# Reading a Flat, Mixed Surface: A Minibinder on an F5/8 Type C Domain

The target was an F5/8 type C domain-containing protein from Neognathae, of a domain family best known from coagulation factors V and VIII. The binder was an 82-residue minibinder. No experiment stands behind this account: structures and binding effects alike are computational predictions.

Target sequence: MQNNSFGLSVCGLLGCNKSLSLEEGFLSKSQITASSYWEDSNEFGQLFQWSPDKAWLQVPGLAWASNHSSNREWLEIDLGEKKRITGILKPEQSVYVLLQIFQGNSNSGDVVRNNFIPPIVARYVRIIPQTWNQRIALKLELMGCRIMQGMG

Starting design: MTKEEFRKRTINILAYSELDDGSYDPIGLVVSPFDKNGKYIGTLYSLPKIYKGDDLDEIYEELLDEFIKTEEYKKLVEKLEK

Folding the sequences together gives this model.
């Protein structure tokens, strides 16, 4: 029983099971911020920013990574408007060192879905990691939909 | 299980909206702890309370302190300790 990775919804909560970041206009209307983010440079002085915008699963490359590791770090998504949120997708590891996210090893392609039962109606979602391996690093997707009954 | 041990087994999510008067409604804590196999078990918790101008870190701590007193928390801990 596999979900269609692009189609998203299996049986869904009433079709309210779409990747929010792939919704038309979503990225231009939303904002993602964090308490801090890590900047890394290679031996040639090229700067790599592990900024909050890298946290979306569909954004290739890095991830969001905090500048320091503590339980006071956070990642916050302003959805731009209230949305119905039905779940979150994350790589199978909770929060971990970047290499697992981007090496494409045999375990890194799997995502874990956490369903929100009941769904949440909210505009802001703040994620507050409490454990990590070496450094907080996060990729994610939020599943949900617009408030459909309020289409009037 | 202590509060700190529970905290370390969760990725906590604070979900909220603003009201017109600057208060927050609804504010909910989605508690997404791992079971021993690394699978997330999620639950939603909120208080019947309007938060106005408050520090989100303080709201998070209040919600967690109240959640750990609930029967839902006790059931969740039983699952986590299996």
């Amino acid at each position: 029983m596999q979900n269609n990775s692009f189609g998203l919804s299996v049986c869904g909560l009433l079709g309210c099971n779409k990747s929010l970041s792939l919704e038309e206009g979503f990225l231009s209307k939303s904002q993602i911020t964090a308490s801090s983010y890590w900047e890394d440079s290679n031996e040639f002085g090229q700067l790599f920013q592990w900024s909050p915008d890298k946290a979306w699963l569909q954004v290739p490359g890095l991830a969001w990574a905090s500048n320091h590791s503590s339980n006071r770090e956070w990642l916050e998504i302003d959805l731009g408007e209230k949305k119905r949120i039905t779940g979150i997708l994350k790589p199978e590891q909770s929060v971990y060192v970047l290499l697992q996210i981007f090496q494409g090893n045999s375990n890194s392609g799997d995502v874990v879905r956490n369903n929100f039962i009941p769904p949440i109606v909210a505009r802001y979602v703040r994620i507050i990691p409490q454990t990590w391996n070496q450094r907080i690093a996060l990729k994610l997707e939020l599943m949900g939909c617009r408030i459909m009954q309020g289409m009037g | 299980m202590t509060k700190e041990e529970f905290r370390k087994r969760t990725i906590n999510i604070l979900a909220y909206s603003e009201l017109d008067d600057g208060s927050y409604d609804p504010i909910g804590l989605v508690v997404s702890p791992f079971d021993k196999n690394g699978k997330y078990i999620g639950t939603l918790y909120s208080l019947p309370k309007i938060y106005k101008g408050d520090d989100l870190d303080e709201i998070y701590e209040e919600l967690l302190d109240e959640f750990i007193k609930t029967e839902e928390y006790k059931k969740l801990v039983e699952k986590l300790e299996k």

In the starting model, the binder's first strand ran along a target strand. Binder Asn12, Leu14 and Tyr16 formed main-chain hydrogen bonds with target Ile128, Arg126, and Arg123 and Tyr124. Binder Val30 and Leu44 sat near target Ile120, and binder Tyr40 lay in a loop over target Lys90, Ser94, Val112 and Asn114. Binder helix 1 reached target Gln130 and Thr131, while helix 2 placed Leu56 and Tyr60 over target Arg126 and Ile128.

Each variant below was compared with the working design, the best found up to that point. Its mutations were carried forward only if it was predicted to bind better.

## Tyr16Met

Binder Tyr16, in strand 1, hydrogen-bonded to target Glu76 and lay against Glu76 and Tyr124. Methionine is flexible and nonpolar, with no hydroxyl.

The Tyr16Met variant's affinity was estimated to be far lower than that of the working design, which stayed unchanged. No reliable arrangement was predicted for Met16. The likely reason is the loss of a polar partner for Glu76.

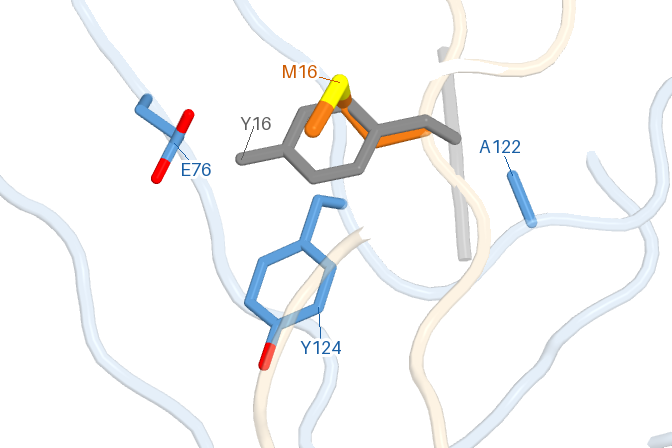
Tyr16Met laid onto the earlier design's pose, with the old side chain gray, the new one orange and target residues Glu76, Ala122 and Tyr124 blue. Here and below, any dashes link polar atoms that lie close in one sampled model; some don't hold up in repeat predictions, and the text doesn't count them.

## Val30Asp, Tyr40Phe and Leu76Val

Binder Val30, in strand 2, rested on target Phe116 and Ile120. Tyr40 covered target Lys90, Ser94, Val112 and Asn114. Leu76, in helix 3, had no lasting target contact.

Taken together, these three mutations were predicted to hurt binding badly, and none was kept. The interface could not be modelled with confidence. A charged Asp30 beside Phe116 and Ile120 is a plausible culprit, but the variant cannot separate the three changes.

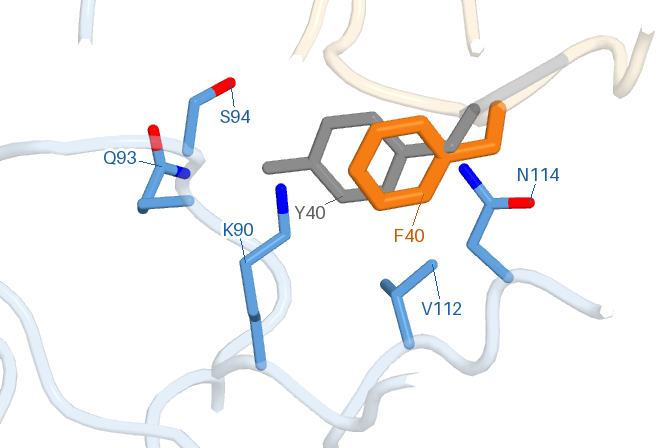
Tyr40Phe laid onto the earlier design's pose, near target Lys90, Gln93, Ser94, Val112 and Asn114.

## Ser17Asp

Binder Ser17, near the end of strand 1, lay against target Lys82, and its side chain hydrogen-bonded to the main chain of Arg123. Aspartate adds a negative charge.

After Ser17Asp, the binder was predicted to bind tighter, by a plain margin, so Asp17 joined the working design. It formed a salt bridge with Lys82 and kept the hydrogen bond to Arg123. Opposite charges probably explain the gain.

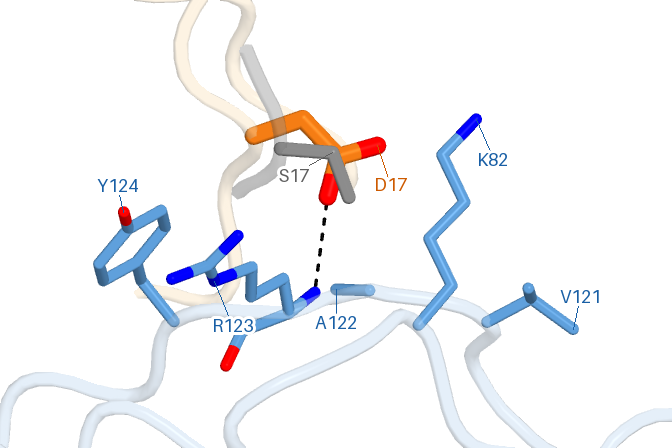
Ser17Asp beside target Lys82, Val121, Ala122, Arg123 and Tyr124.

## Tyr45Glu

Binder Tyr45, in strand 3, lay against target Pro118. Glutamate replaced its aromatic ring with a charged chain.

Incorporating Tyr45Glu was predicted to leave affinity about the same, and the working design kept Tyr45. Glu45 had no lasting contact with the target. The ring's contact with Pro118 was perhaps worth little here.

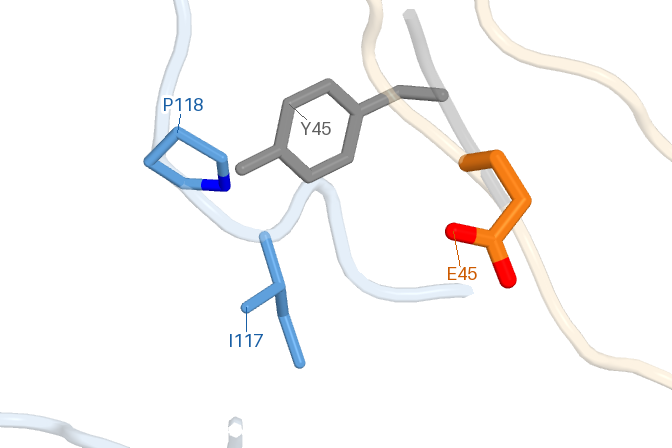
Tyr45Glu near target Ile117 and Pro118.

## Tyr40Glu, Gly42Ser and Leu56Gln

In the working design, binder Tyr40 lay against target Lys90 and Asn114, its loop neighbour Gly42 grazed Asn114, and Leu56, in helix 2, lightly met Glu76 and Arg126.

This variant behaved, in prediction, as a severely compromised binder and was set aside. Yet Glu40 gained a salt bridge with Lys90 and a hydrogen bond to Asn114, and Gln56 a hydrogen bond to Arg126. The binder also shifted on the target, and contacts by Ile27, Phe34 and Lys39 were lost. New polar contacts evidently did not compensate, though the blame cannot be divided.

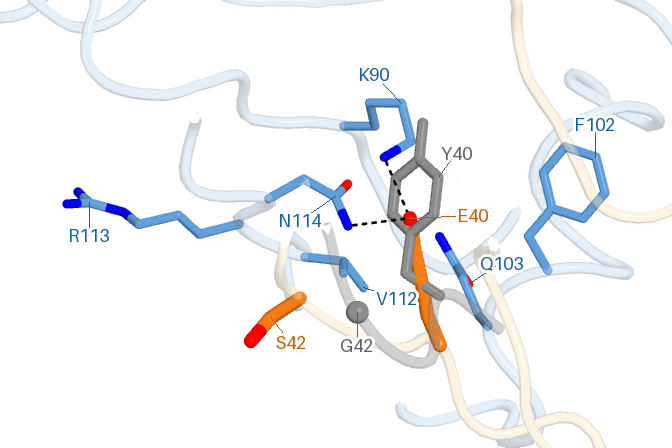
Tyr40Glu and Gly42Ser near target Lys90, Phe102, Gln103, Val112, Arg113 and Asn114.

## Asn12Glu, Leu14Pro and Ser32Ala

Binder Asn12 and Leu14 paired through their main chains with target Ile128 and Arg126. Ser32, in strand 2, made slight contact with Asn114.

The triple variant's affinity was estimated to be far lower than that of the working design, which stood. No trustworthy interface was predicted. Proline lacks the main-chain N–H that strand pairing commonly uses, so Leu14Pro is a likely contributor, but it was not tested alone.

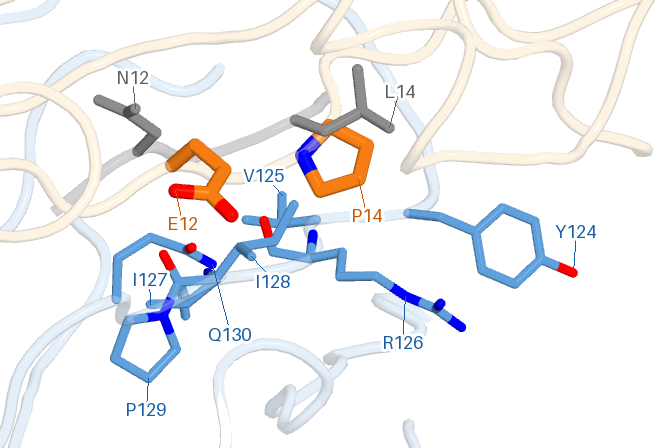
Asn12Glu and Leu14Pro laid onto the earlier design's pose, along target residues Tyr124 to Gln130.

## Phe34Val

Binder Phe34, in a loop, set its aromatic ring against target Thr131. Valine is also nonpolar, but much smaller.

As for Phe34Val, it was predicted to hurt binding, plainly though not drastically, and Phe34 was retained. Val34 only skimmed Ser94 and lost the contact with Thr131. The smaller side chain probably could not fill the space.

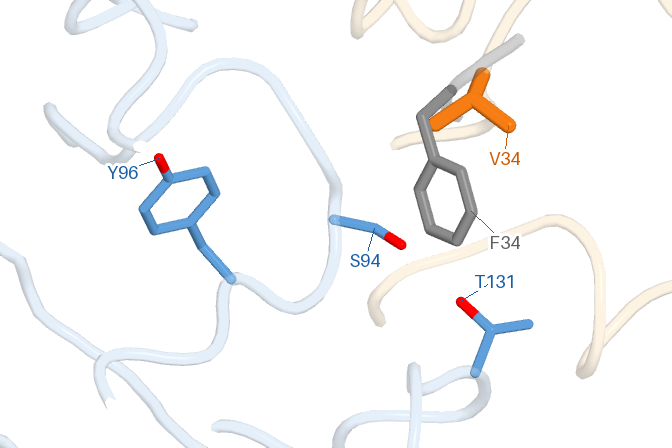
Phe34Val near target Ser94, Tyr96 and Thr131.

## Ser32Ile

Binder Ser32 still made only slight contact with target Asn114. Isoleucine offered a larger, wholly nonpolar side chain.

After Ser32Ile, the binder was predicted to bind much tighter, and Ile32 was carried forward alongside Asp17. It now lay firmly against Asn114, while the main chain of binder Lys8 gained a hydrogen bond to Thr131. Greater buried nonpolar surface is the probable source of the gain.

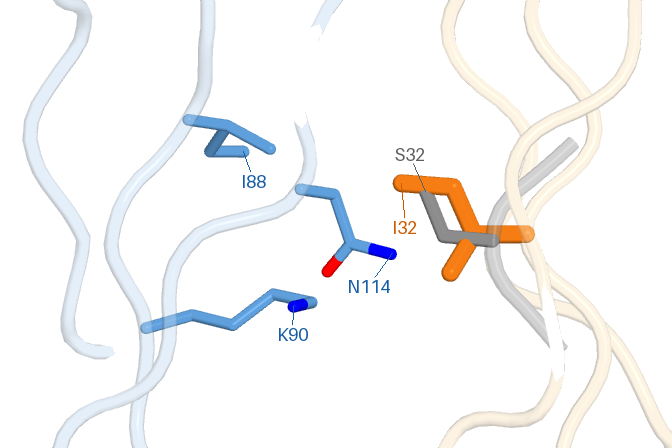
Ser32Ile near target Ile88, Lys90 and Asn114.

## Phe34Tyr

Binder Phe34 remained against target Thr131. Tyrosine kept the ring and added a hydroxyl group.

Incorporating Phe34Tyr was predicted to reduce affinity by a plain margin, so Phe34 stayed. Tyr34 touched Ser94 and Thr131 only lightly, and main-chain hydrogen bonds from Lys8 and Gly42 disappeared. The added polar group may have fitted poorly where a nonpolar ring had sat.

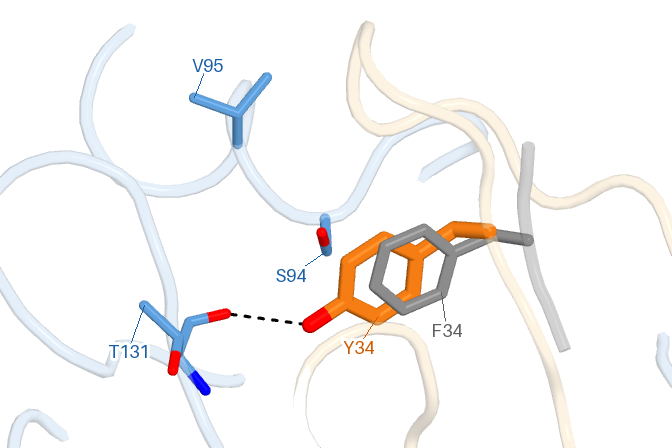
Phe34Tyr near target Ser94, Val95 and Thr131.

## Tyr40His, Leu56Met and Tyr60Leu

Binder Tyr40 now lay against target Lys90, Glu92 and Val112 and hydrogen-bonded to Ser94. Leu56 lightly met Glu76 and Arg126, and Tyr60, in helix 2, covered Ile128.

The variant behaved, by prediction, as a heavily compromised binder, and all three mutations were dropped. His40 kept Val112 but exchanged Ser94 for Asn114 as its hydrogen-bonding partner; Leu60 still met Ile128. Loss of tyrosine's larger surface at position 40 may have mattered, but the three effects are entangled.

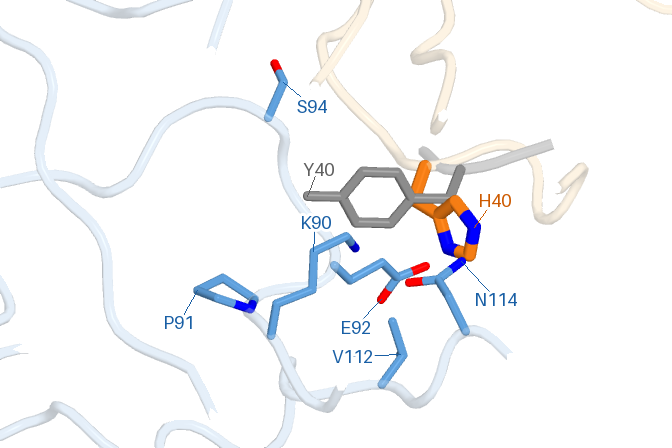
Tyr40His near target Lys90, Pro91, Glu92, Ser94, Val112 and Asn114.

## Arg9Val, Ala15Ser and Val30Ala

Binder Arg9, in helix 1, had no lasting target contact. Ala15, in strand 1, lightly met target Ile120, Ala122 and Tyr124, and Val30 lay against Phe116.

The variant's affinity was estimated to be far lower than that of the working design, which remained in place. Ser15 sat against Ile120 and Ala30 still reached Phe116, while Asp17 lost some of its contact with Lys82. These contacts do not account for so large a drop, nor show which mutation caused it.

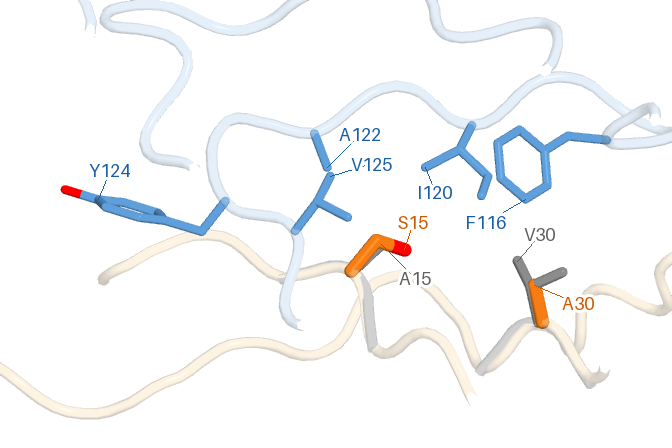
Ala15Ser and Val30Ala near target Phe116, Ile120, Ala122, Tyr124 and Val125.

## Tyr45Glu with Asp17 and Ile32 in place

In this newer background, binder Tyr45 was more engaged: it lay against target Phe116, Ile117, Pro118 and Ile120, and its side chain hydrogen-bonded to the main chain of Ile117 and Pro118.

Returning to Tyr45Glu, the mutation was again predicted to make about no difference to binding, and Tyr45 was kept. Glu45 stayed near the same four residues and retained the hydrogen bond to Ile117. Its ability to keep a polar contact may offset the lost ring.

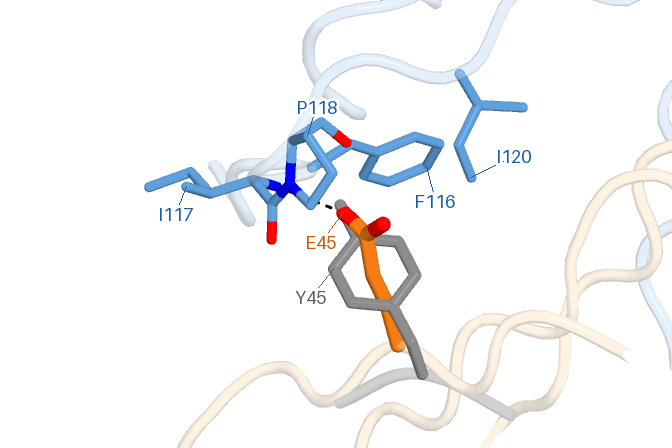
Tyr45Glu near target Phe116, Ile117, Pro118 and Ile120.

## Val30Ala

Here the change at binder Val30, which lay against target Phe116, was made alone. Alanine is nonpolar but smaller.

After Val30Ala, the binder was predicted to bind more loosely, by a plain margin, and Val30 stayed. Ala30 still met Phe116, and Lys39 even gained a salt bridge with Glu92. The reduced nonpolar surface probably cost more than that gain returned.

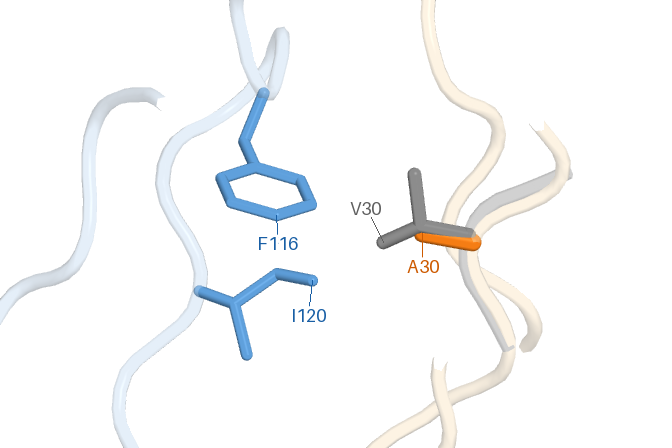
Val30Ala near target Phe116 and Ile120.

## Tyr60Ile

Binder Tyr60 lay against target Ile128. Isoleucine removed both the aromatic ring and the hydroxyl.

Incorporating Tyr60Ile was predicted to reduce affinity greatly, so Tyr60 was kept. Ile60 still touched Ile128, but Tyr40 lost Val112 and Gly42 lost its main-chain hydrogen bond to Asn114. The missing aromatic surface may contribute, though the local contact alone does not explain the size of the drop.

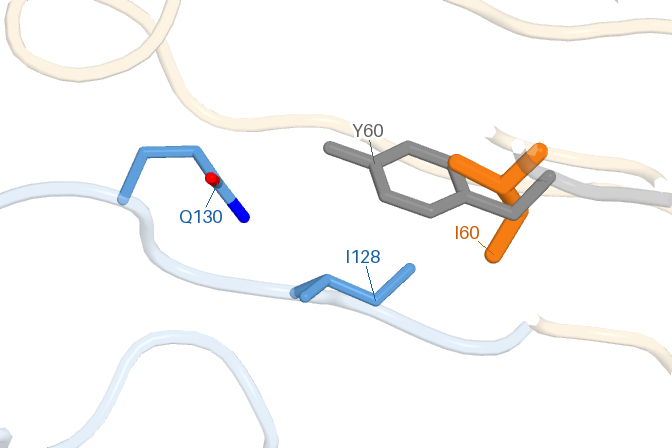
Tyr60Ile near target Ile128 and Gln130.

## Arg9Gly

Binder Arg9 had no lasting contact with the target. Glycine removed its side chain altogether.

The variant behaved, in the predictions, as a plainly compromised binder, and Arg9 remained. Gly9 made no contact either, yet Tyr40 lost Lys90 and Val112. The contacts do not show how a change at position 9 led to this.

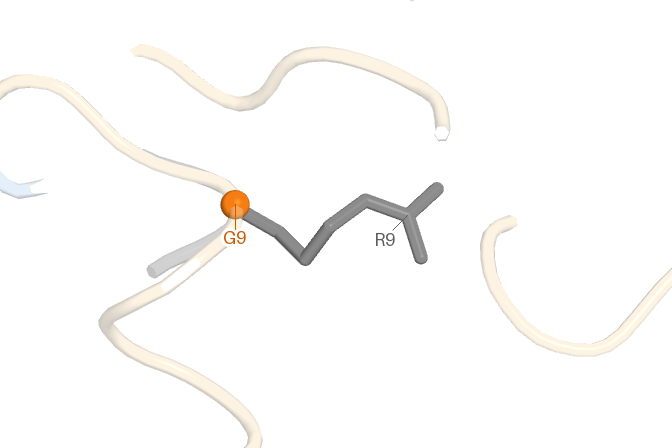
Arg9Gly, with no target residue close enough to be drawn.

## Asp17Ser with Ile32 in place

This mutation restored the original serine. Binder Asp17 held its salt bridge with target Lys82 and its side-chain hydrogen bond to the main chain of Arg123.

The Asp17Ser variant's affinity was estimated to be far lower than that of the working design, so Asp17 stayed. Ser17 kept the hydrogen bond and still lay near Lys82, but the salt bridge was gone. Losing the negative charge is the likeliest reason.

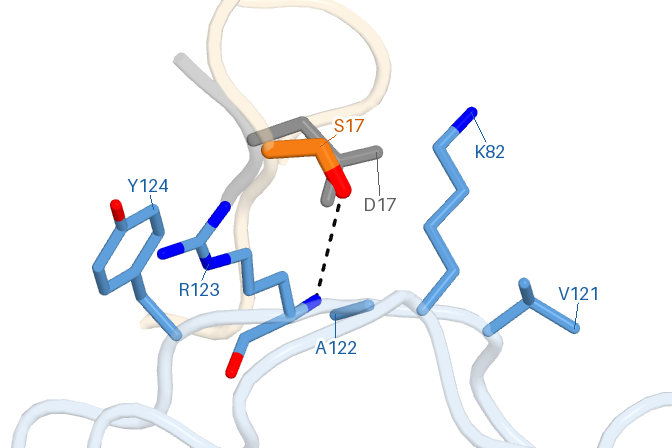
Asp17Ser beside target Lys82, Val121, Ala122, Arg123 and Tyr124.

## Tyr60Asn

Binder Tyr60 again began against target Ile128. Asparagine is smaller, polar and not aromatic.

Turning to Tyr60Asn, the mutation was predicted to hurt binding plainly, and Tyr60 was retained. Asn60 still met Ile128, while Tyr40 lost Val112. Loss of the aromatic ring is again a reasonable inference, but the contacts do not explain why isoleucine fared worse than asparagine.

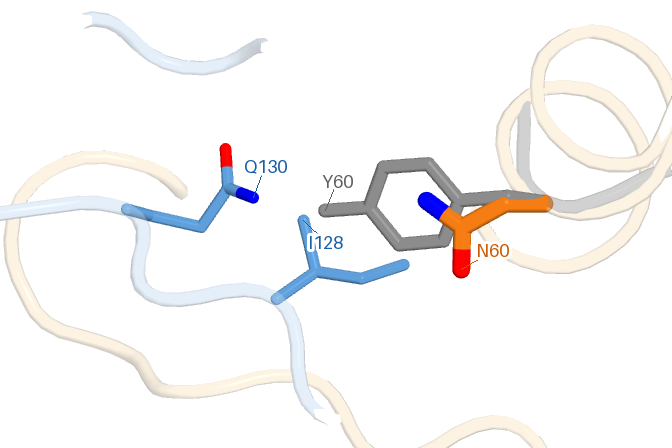
Tyr60Asn near target Ile128 and Gln130.

## Arg7Lys, Asn12Phe and Leu47Phe

Binder Arg7, in helix 1, lay against target Gln130. Asn12 paired through its main chain with Ile128, and Leu47, in a loop, had no lasting target contact.

After Arg7Lys, Asn12Phe and Leu47Phe, the binder was predicted to bind tighter, by a plain margin, and all three were carried forward. Lys7 kept Gln130; Phe12 kept the main-chain pairing and added contact with Gln130; Phe47 lightly touched Ile120. Added aromatic surface may have helped, but the credit cannot be divided.

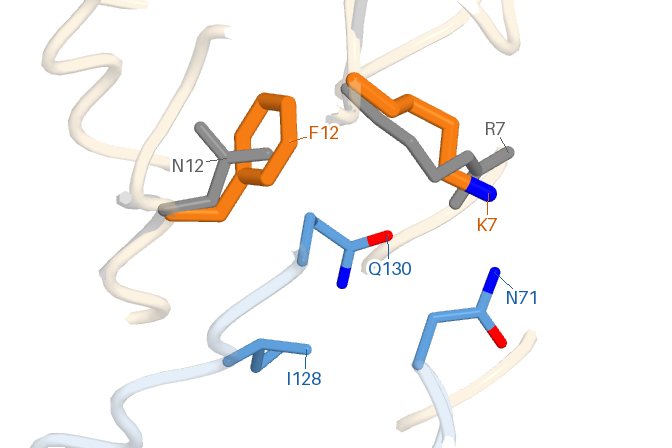
Arg7Lys and Asn12Phe near target Asn71, Ile128 and Gln130.

## The final design

This last variant was the best overall, with predicted binding far better than the start. It carried Arg7Lys, Asn12Phe, Ser17Asp, Ser32Ile and Leu47Phe.

Final design: MTKEEFKKRTIFILAYDELDDGSYDPIGLVVIPFDKNGKYIGTLYSFPKIYKGDDLDEIYEELLDEFIKTEEYKKLVEKLEK

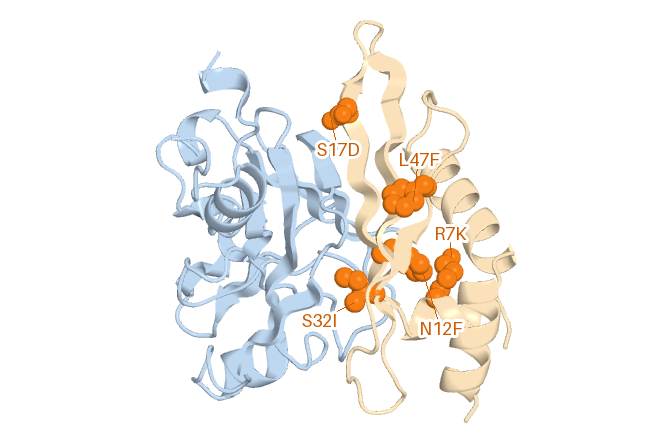
The whole final complex, with the target pale blue, the binder pale orange and the side chains that differ from the start shown as orange spheres.

## What this target wants from a binder

The predictions favored a binder strand paired with target residues 123 to 128, with side chains matched to the surface on either side. The clearest lesson was at binder position 17: an acid facing target Lys82 was favored when introduced and missed when removed. At position 16, tyrosine suited Glu76 and Tyr124, whereas methionine did not.

Nonpolar bulk was favored at position 32, beside Asn114, and at position 30, where valine outperformed alanine near Phe116. Position 34 favored phenylalanine over both a smaller nonpolar residue and a tyrosine. Position 60 favored tyrosine over isoleucine and asparagine, even though both still reached Ile128.

Other positions call for more caution. Tyr40 is best kept, since every variant that replaced it was predicted to do far worse, but always with other mutations present. Proline at 14 and acids at 12 or 30 are suspect for the same reason, without being proven at fault. Phe12, Lys7 and Phe47 were favored only as a set. Position 45 accepted tyrosine or glutamate equally, and Arg9 seemed worth keeping for reasons the contacts do not reveal.

The broader lesson is that a new salt bridge or hydrogen bond was no guarantee of a better prediction. What the predictions favored was charge placed against opposite charge, and nonpolar bulk added without disturbing the contacts around it.